The surface that this binder covers on its target, a MIP18 family-like domain-containing protein, is formed mainly by the N-terminus, the helix that follows it and a neighbouring loop. It offers a small nonpolar patch bordered by polar and charged groups. The structures and binding effects described here are model predictions, so experiments could show something different.

Target sequence: MISEKLILTALKHVLDPEIGINIVDLGLIYEVKVENGDVHIKMTMTTPGCPLHASISKGAEEAVKQLPGVDSVKVDLVWAPPWTPDRLSDWAKKQLGR

Starting minibinder, 83 residues: SAIKDIKDEFEALTILAPILIAKNRSKSKKFRRLARRLERAMRKFSKKFEKALKNGDLKEMKKIYDEAFDVYEKIEDKIMANQ

Modelled complex:
Amino acid sequence: MISEKLILTALKHVLDPEIGINIVDLGLIYEVKVENGDVHIKMTMTTPGCPLHASISKGAEEAVKQLPGVDSVKVDLVWAPPWTPDRLSDWAKKQLGR
Amino acid sequence: SAIKDIKDEFEALTILAPILIAKNRSKSKKFRRLARRLERAMRKFSKKFEKALKNGDLKEMKKIYDEAFDVYEKIEDKIMANQ
Repeated sequence: MISEKLILTALKHVLDPEIGINIVDLGLIYEVKVENGDVHIKMTMTTPGCPLHASISKGAEEAVKQLPGVDSVKVDLVWAPPWTPDRLSDWAKKQLGR
Repeated sequence: SAIKDIKDEFEALTILAPILIAKNRSKSKKFRRLARRLERAMRKFSKKFEKALKNGDLKEMKKIYDEAFDVYEKIEDKIMANQ
């Protein structure tokens, strides 16, 4: 069974193309659950109504689906709790001048 | 099984390493050196892992996986620090 740590590592390859920072360092991943080969990801966006949400969530699905031992991936876009800049990693804060 | 689980996890690293390189590709000499280090390390770990797998040595497989992931993460951090 693929670990949550590996799934998060794979998700670090998925960028928000407007910000240029990966979705893990942006703090967009709220939850990763792995049950055997079934992966469920709850994620959000930095802004409600971001027009790129479908492409970013598809990128996350594809990044995880390619891993061995993964049979299915479900990405749920959630809006609560709302994302705030406090969720940025230290590296991401530095990149954005915070 | 425990053997299948660690095999899948190591194989995941072998998939993720070239993606890390491709997604962060740069003409800088430092990037090229880091990429070559990761490629060489993953090849060496893969040889060790295959030997441990053939012997059914779960403890050794886990040790090799942990070492490989540590190298992956250290090189990833260095690649990102030079962005």

Binder helix 1 runs over target Leu6 and the loop containing Leu67 and Pro68, while binder helix 3 follows target Lys5, Thr9 and Lys12 and reaches Trp91. Every mutation is in the binder, and each variant is made from and compared with the running best, which only an improvement replaces.

Ile19Leu alters a helix 1 residue that rests against target His13. Checked in silico, it looks like a wash. Leucine only grazes target His13 and Gln66, which suggests that close packing here matters little.

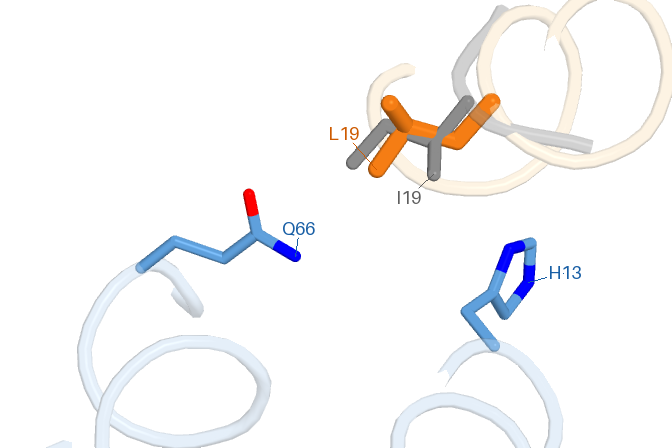
Ile19Leu beside target His13 and Gln66, with the old side chain gray, the new one orange and target residues blue. Throughout, dashed lines are the polar contacts of just the one model drawn; only those that persist from model to model count as bonds in the text.

Tyr65Val shrinks a helix 3 residue lying on target Leu6. The predicted interaction is essentially unaffected. Valine makes no lasting contact, while binder Lys23 gains a hydrogen bond to the backbone of target His13. The ring may be dispensable, or its loss offset.

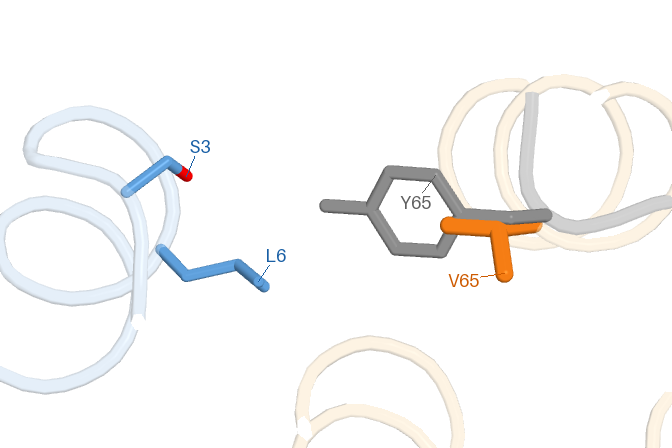
Tyr65Val with target Ser3 and Leu6.

Asp8Glu+Leu13Gln changes residues that touch target Pro68 and Leu6, respectively. The pair appears strongly detrimental to predicted binding. Glutamate hydrogen-bonds to the backbone of target Met1 and glutamine still meets Leu6, but helix 3 loses its salt bridge to target Lys5 and hydrogen bond to Trp91. A polar amide against leucine may be costly, although neither mutation is isolated.

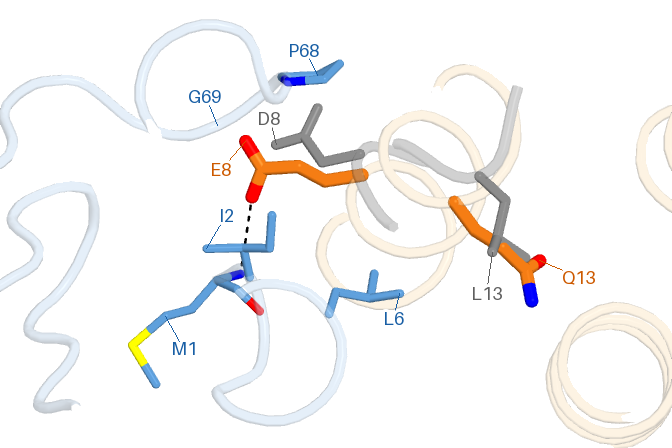
Asp8Glu+Leu13Gln with target Met1, Leu6 and Pro68.

Asp8Ser+Ile15Leu replaces two residues that lean on target Pro68. If both are introduced, the computed verdict is impairment. Serine scarcely reaches the proline, and leucine shifts to target Gln66 and Leu67. Poorer coverage of the proline could explain this, with either mutation contributing.

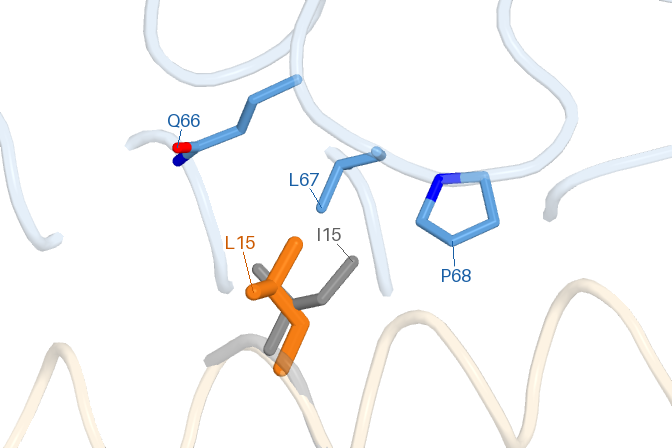
Ile15Leu with target Gln66, Leu67 and Pro68.

Ile15Arg puts a long, charged side chain in place of the isoleucine on target Pro68. In the model, the change seems to hurt. Arginine keeps that contact and hydrogen-bonds to the backbone of target Gln66, but binder Glu9 and Tyr65 leave target Leu6, and the hydrogen bond to target Trp91 disappears. Accommodating arginine may shift the wider interface.

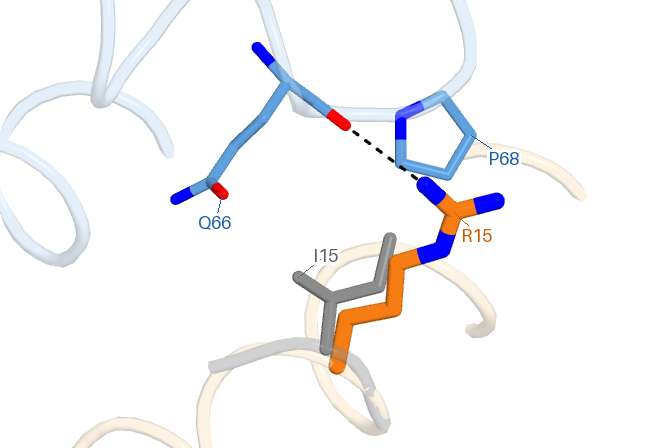
Ile15Arg with target Gln66 and Pro68.

Glu9Leu+Phe69Val removes a glutamate that hydrogen-bonds to target Ser3 and touches Leu6, along with a ring covering target Lys5, Leu6 and Thr9. Given both, the binder is expected to bind far worse. No reliable pose emerges, so new contacts cannot be assigned. Losing the hydrogen bond, the broad ring or both could be responsible.

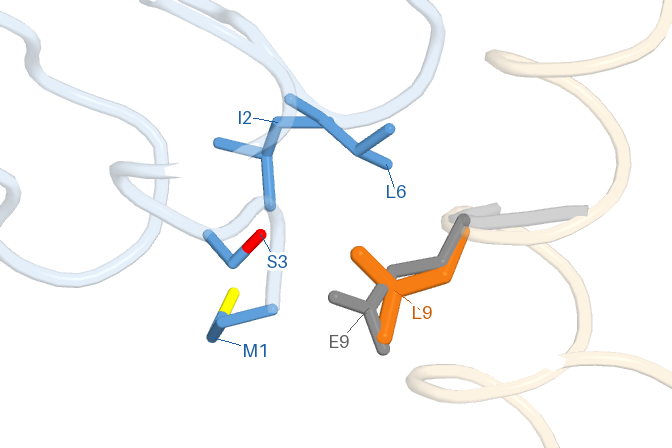
Glu9Leu with target Met1, Ile2, Ser3 and Leu6.

Leu16Met alters a central residue nestled among target Thr9, Ala10, His13 and Leu67. In silico, it looks like a major downgrade. Methionine keeps the first three contacts but trades target Leu67 for Leu6. Since both side chains are hydrophobic, the site probably selects for leucine's shape.

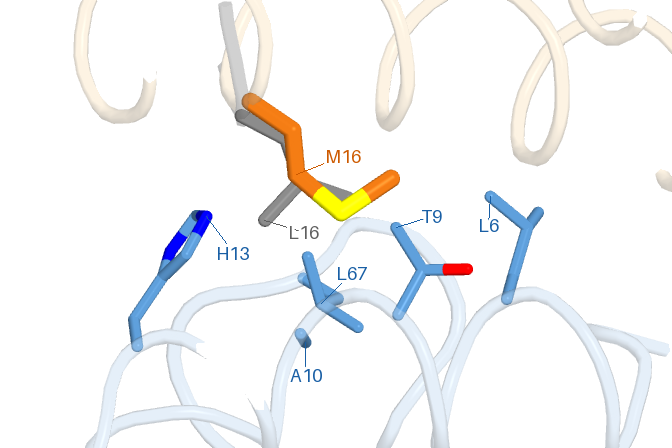
Leu16Met with target Leu6, Thr9, Ala10, His13 and Leu67.

Tyr72Thr+Glu73Trp replaces a tyrosine that lies on target Thr9 and hydrogen-bonds to His13, and a glutamate that pairs with target Lys5. The modelled interaction suffers badly. The binder can no longer be placed with confidence. Lost ring packing, lost charge pairing and added bulk are all plausible causes.

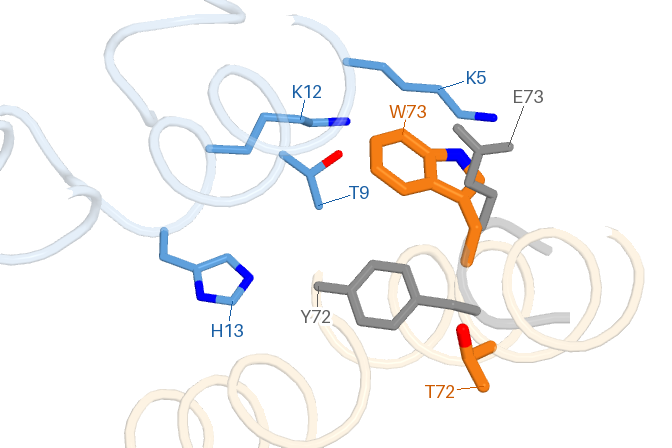
Tyr72Thr+Glu73Trp with target Lys5, Thr9, Lys12 and His13.

Leu20Ile moves the branch point of a side chain that only brushes target His13. It appears highly detrimental to predicted binding. Isoleucine is just as distant, binder Lys23 gains a hydrogen bond to the backbone of that histidine, and binder Met80 loses its own to target Trp91. These contacts do not explain so large an effect.

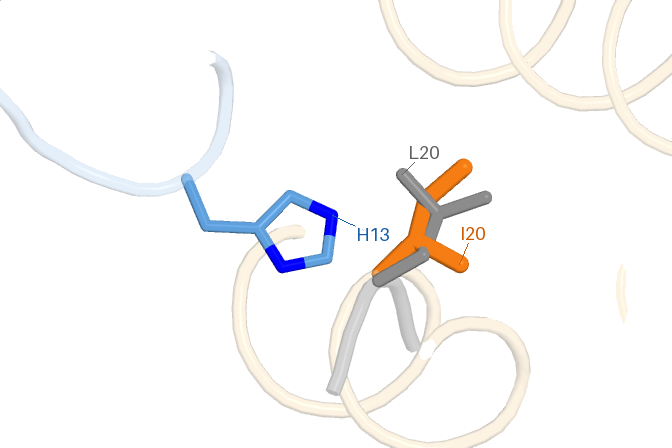
Leu20Ile with target His13.

Glu9Asn shortens and neutralizes the residue that hydrogen-bonds to target Ser3 and touches Leu6. If it is introduced, the predicted verdict is improvement, and this variant becomes the running best. Asparagine keeps both interactions, meets target Ile2 and adds hydrogen bonds to the backbone of target Met1 and Ser3. Its amide both donates and accepts hydrogen bonds, which probably suits this exposed main chain.

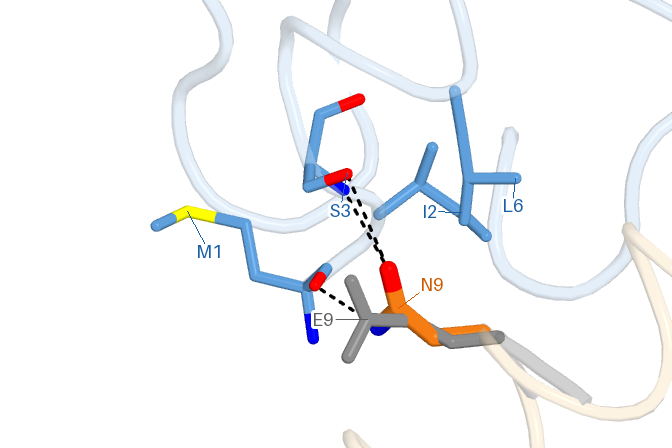
Glu9Asn with target Met1, Ile2, Ser3 and Leu6.

Leu16Ile+Tyr72Phe alters the leucine now touching target Thr9, Ala10 and Leu67, and the tyrosine spanning target Thr9 and His13. The change seems to hurt computed binding greatly. Isoleucine keeps the same partners, while phenylalanine stays on the threonine but cannot hydrogen-bond to the histidine. A poorer fit at binder position 16 would agree with the methionine result, though the missing hydroxyl may contribute.

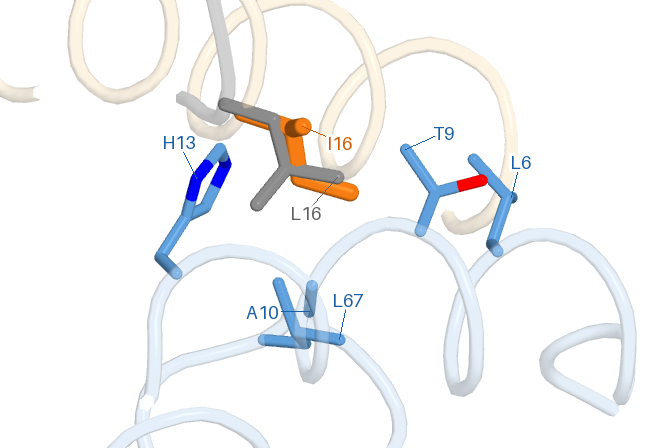
Leu16Ile with target Leu6, Thr9, Ala10, His13 and Leu67.

Pro18Lys+Phe69Trp replaces a helix 1 proline with no persistent target contact and enlarges the ring on target Lys5, Leu6 and Thr9. Given this pair, the binder is predicted to bind better, and both mutations join Glu9Asn in the running best. Tryptophan covers the same residues, and the new lysine stays off the target. The side chain of target His13 now hydrogen-bonds to binder Lys23 instead of Tyr72. A broader ring may pack better, and removing proline may steady the helix, but their shares cannot be separated.

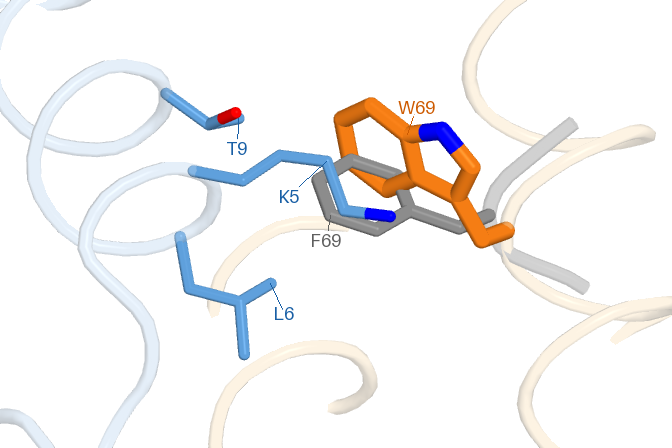
Phe69Trp with target Lys5, Leu6 and Thr9.

Leu13Asp introduces a charge where leucine meets target Leu6. Checked computationally, it looks like a severe downgrade. Aspartate hardly reaches that partner, and binder Lys23 loses its bond to the backbone of target His13. As with the earlier glutamine, a polar group is probably a poor match for this nonpolar patch.

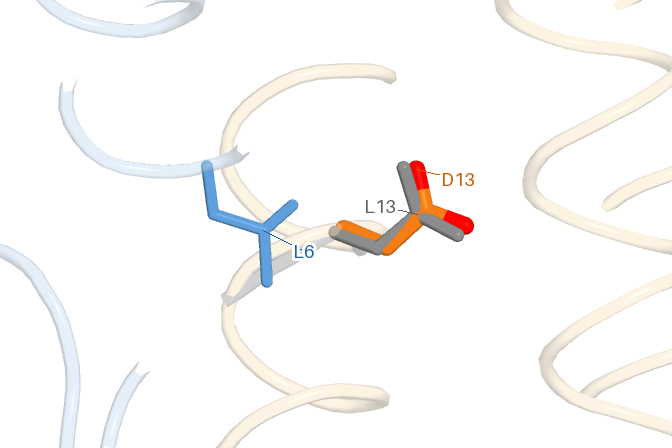
Leu13Asp with target Leu6.

Asp8Ile makes the residue beside target Pro68 and Gly69 hydrophobic. The predicted interaction is much the same. Isoleucine touches target Ile2 and Gly69, perhaps exchanging one modest contact for another.

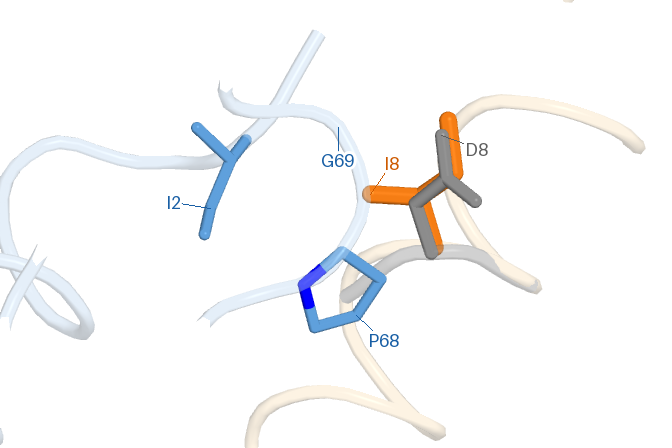
Asp8Ile with target Ile2, Pro68 and Gly69.

Asp5Ser+Asn9Ile changes two residues that hydrogen-bond to the backbone of target Met1, the asparagine also bonding to Ser3. The pair appears detrimental to modelled binding. Serine just skims the methionine, while isoleucine lies against target Met1, Ile2 and Leu6 without hydrogen bonds. Packing alone apparently cannot replace the polar network.

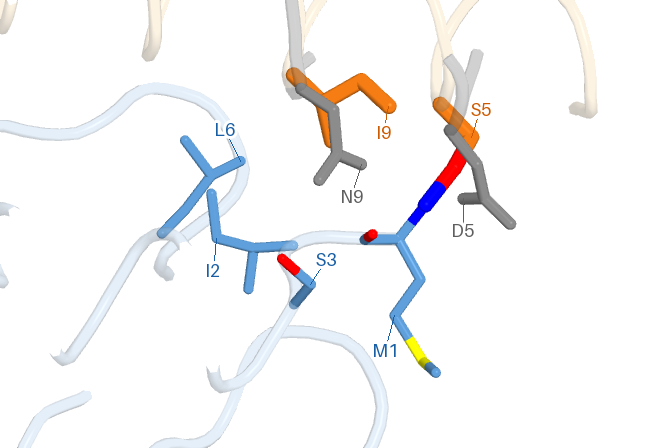
Asp5Ser+Asn9Ile with target Met1, Ile2, Ser3 and Leu6.

Leu13Ile+Lys23Ala alters the leucine on target Leu6 and the lysine that hydrogen-bonds to target His13. With both introduced, the computed verdict is no real change. Isoleucine preserves the nonpolar contact. Alanine loses the histidine, but binder Tyr72 regains its hydrogen bond there, possibly compensating.

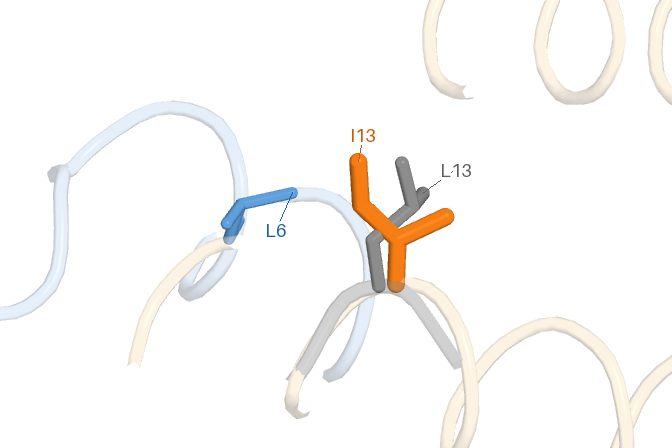
Leu13Ile with target Leu6.

Glu76Asp shortens the helix 3 residue that forms a salt bridge with target Lys12. The change seems to do little to predicted binding. Aspartate keeps the bridge, so either length apparently serves.

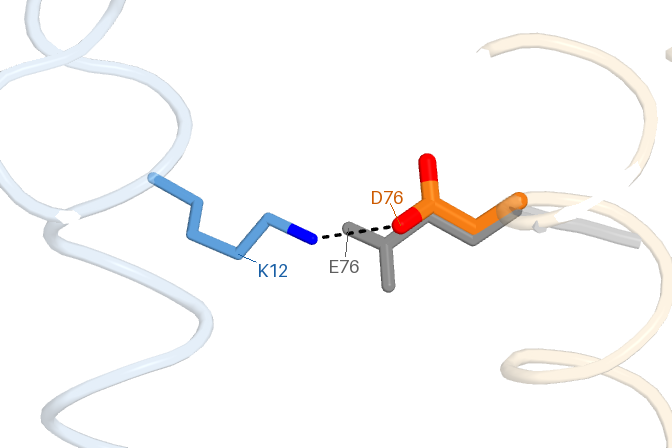
Glu76Asp with target Lys12.

Ala12Trp puts a large ring where a methyl group meets target Leu67 and Pro68. With it, the binder is expected to bind far worse. The model finds no dependable arrangement for the complex, probably because tryptophan cannot fit where the helix approaches the target so closely.

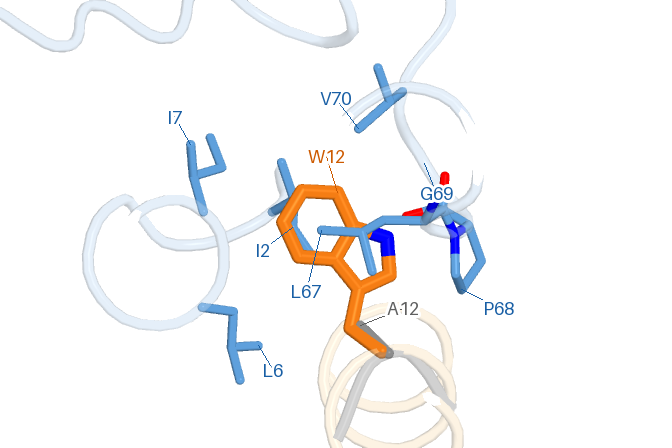
Ala12Trp laid onto the earlier design's pose, with target residues including Leu6, Leu67 and Pro68.

Ile15Gln+Glu76Trp replaces the isoleucine on target Gln66 and Pro68 and the glutamate paired with target Lys12. In silico, this looks like an even trade. Glutamine still touches the proline, tryptophan lies against the lysine, and binder Glu73 regains its salt bridge to target Lys5. Both sites may be tolerant, or opposing effects may cancel.

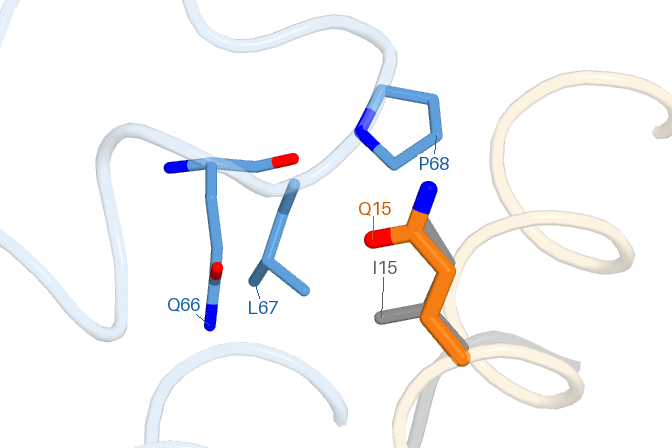
Ile15Gln with target Gln66, Leu67 and Pro68.

The best design overall is Glu9Asn+Pro18Lys+Phe69Trp, which has a confidently modelled interface and is predicted to bind better than the start.

Final sequence: SAIKDIKDNFEALTILAKILIAKNRSKSKKFRRLARRLERAMRKFSKKFEKALKNGDLKEMKKIYDEAWDVYEKIEDKIMANQ

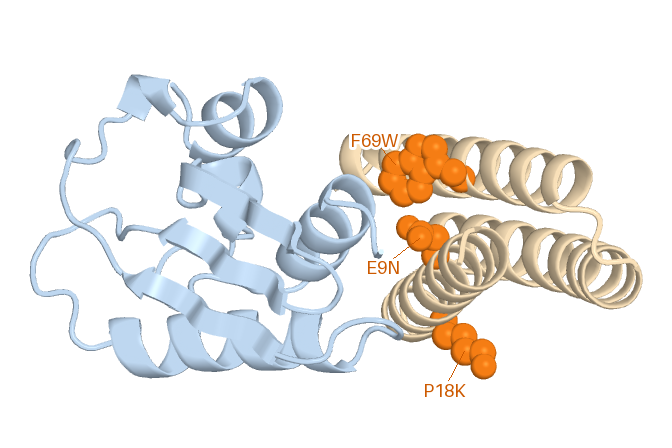
The final complex, with the target pale blue, the binder pale orange and the Glu9Asn, Pro18Lys and Phe69Trp side chains as orange spheres.

For this target, the predictions favor a closely fitted nonpolar centre on binder helix 1: a small alanine at 12 against the target's loop, leucine or isoleucine at 13 on target Leu6, and leucine at 16. At the target's N-terminus they favor hydrogen bonding, above all from binder Asn9, the only mutation to help on its own, with Asp5 alongside. On helix 3 they favor aromatic rings at 69 and 72 over target Thr9, although tryptophan at 69 shares its credit with lysine at 18. Binder positions 8, 19, 23, 65 and 76 each accept at least one substitution.

The predictions argue against bulk at binder position 12, aspartate at 13, arginine at 15, and even the conservative-looking Leu16Met and Leu20Ile. Less certainly, because the evidence comes from paired mutations, they also disfavor a hydrophobic residue at 9 and small side chains in place of the rings at 69 and 72.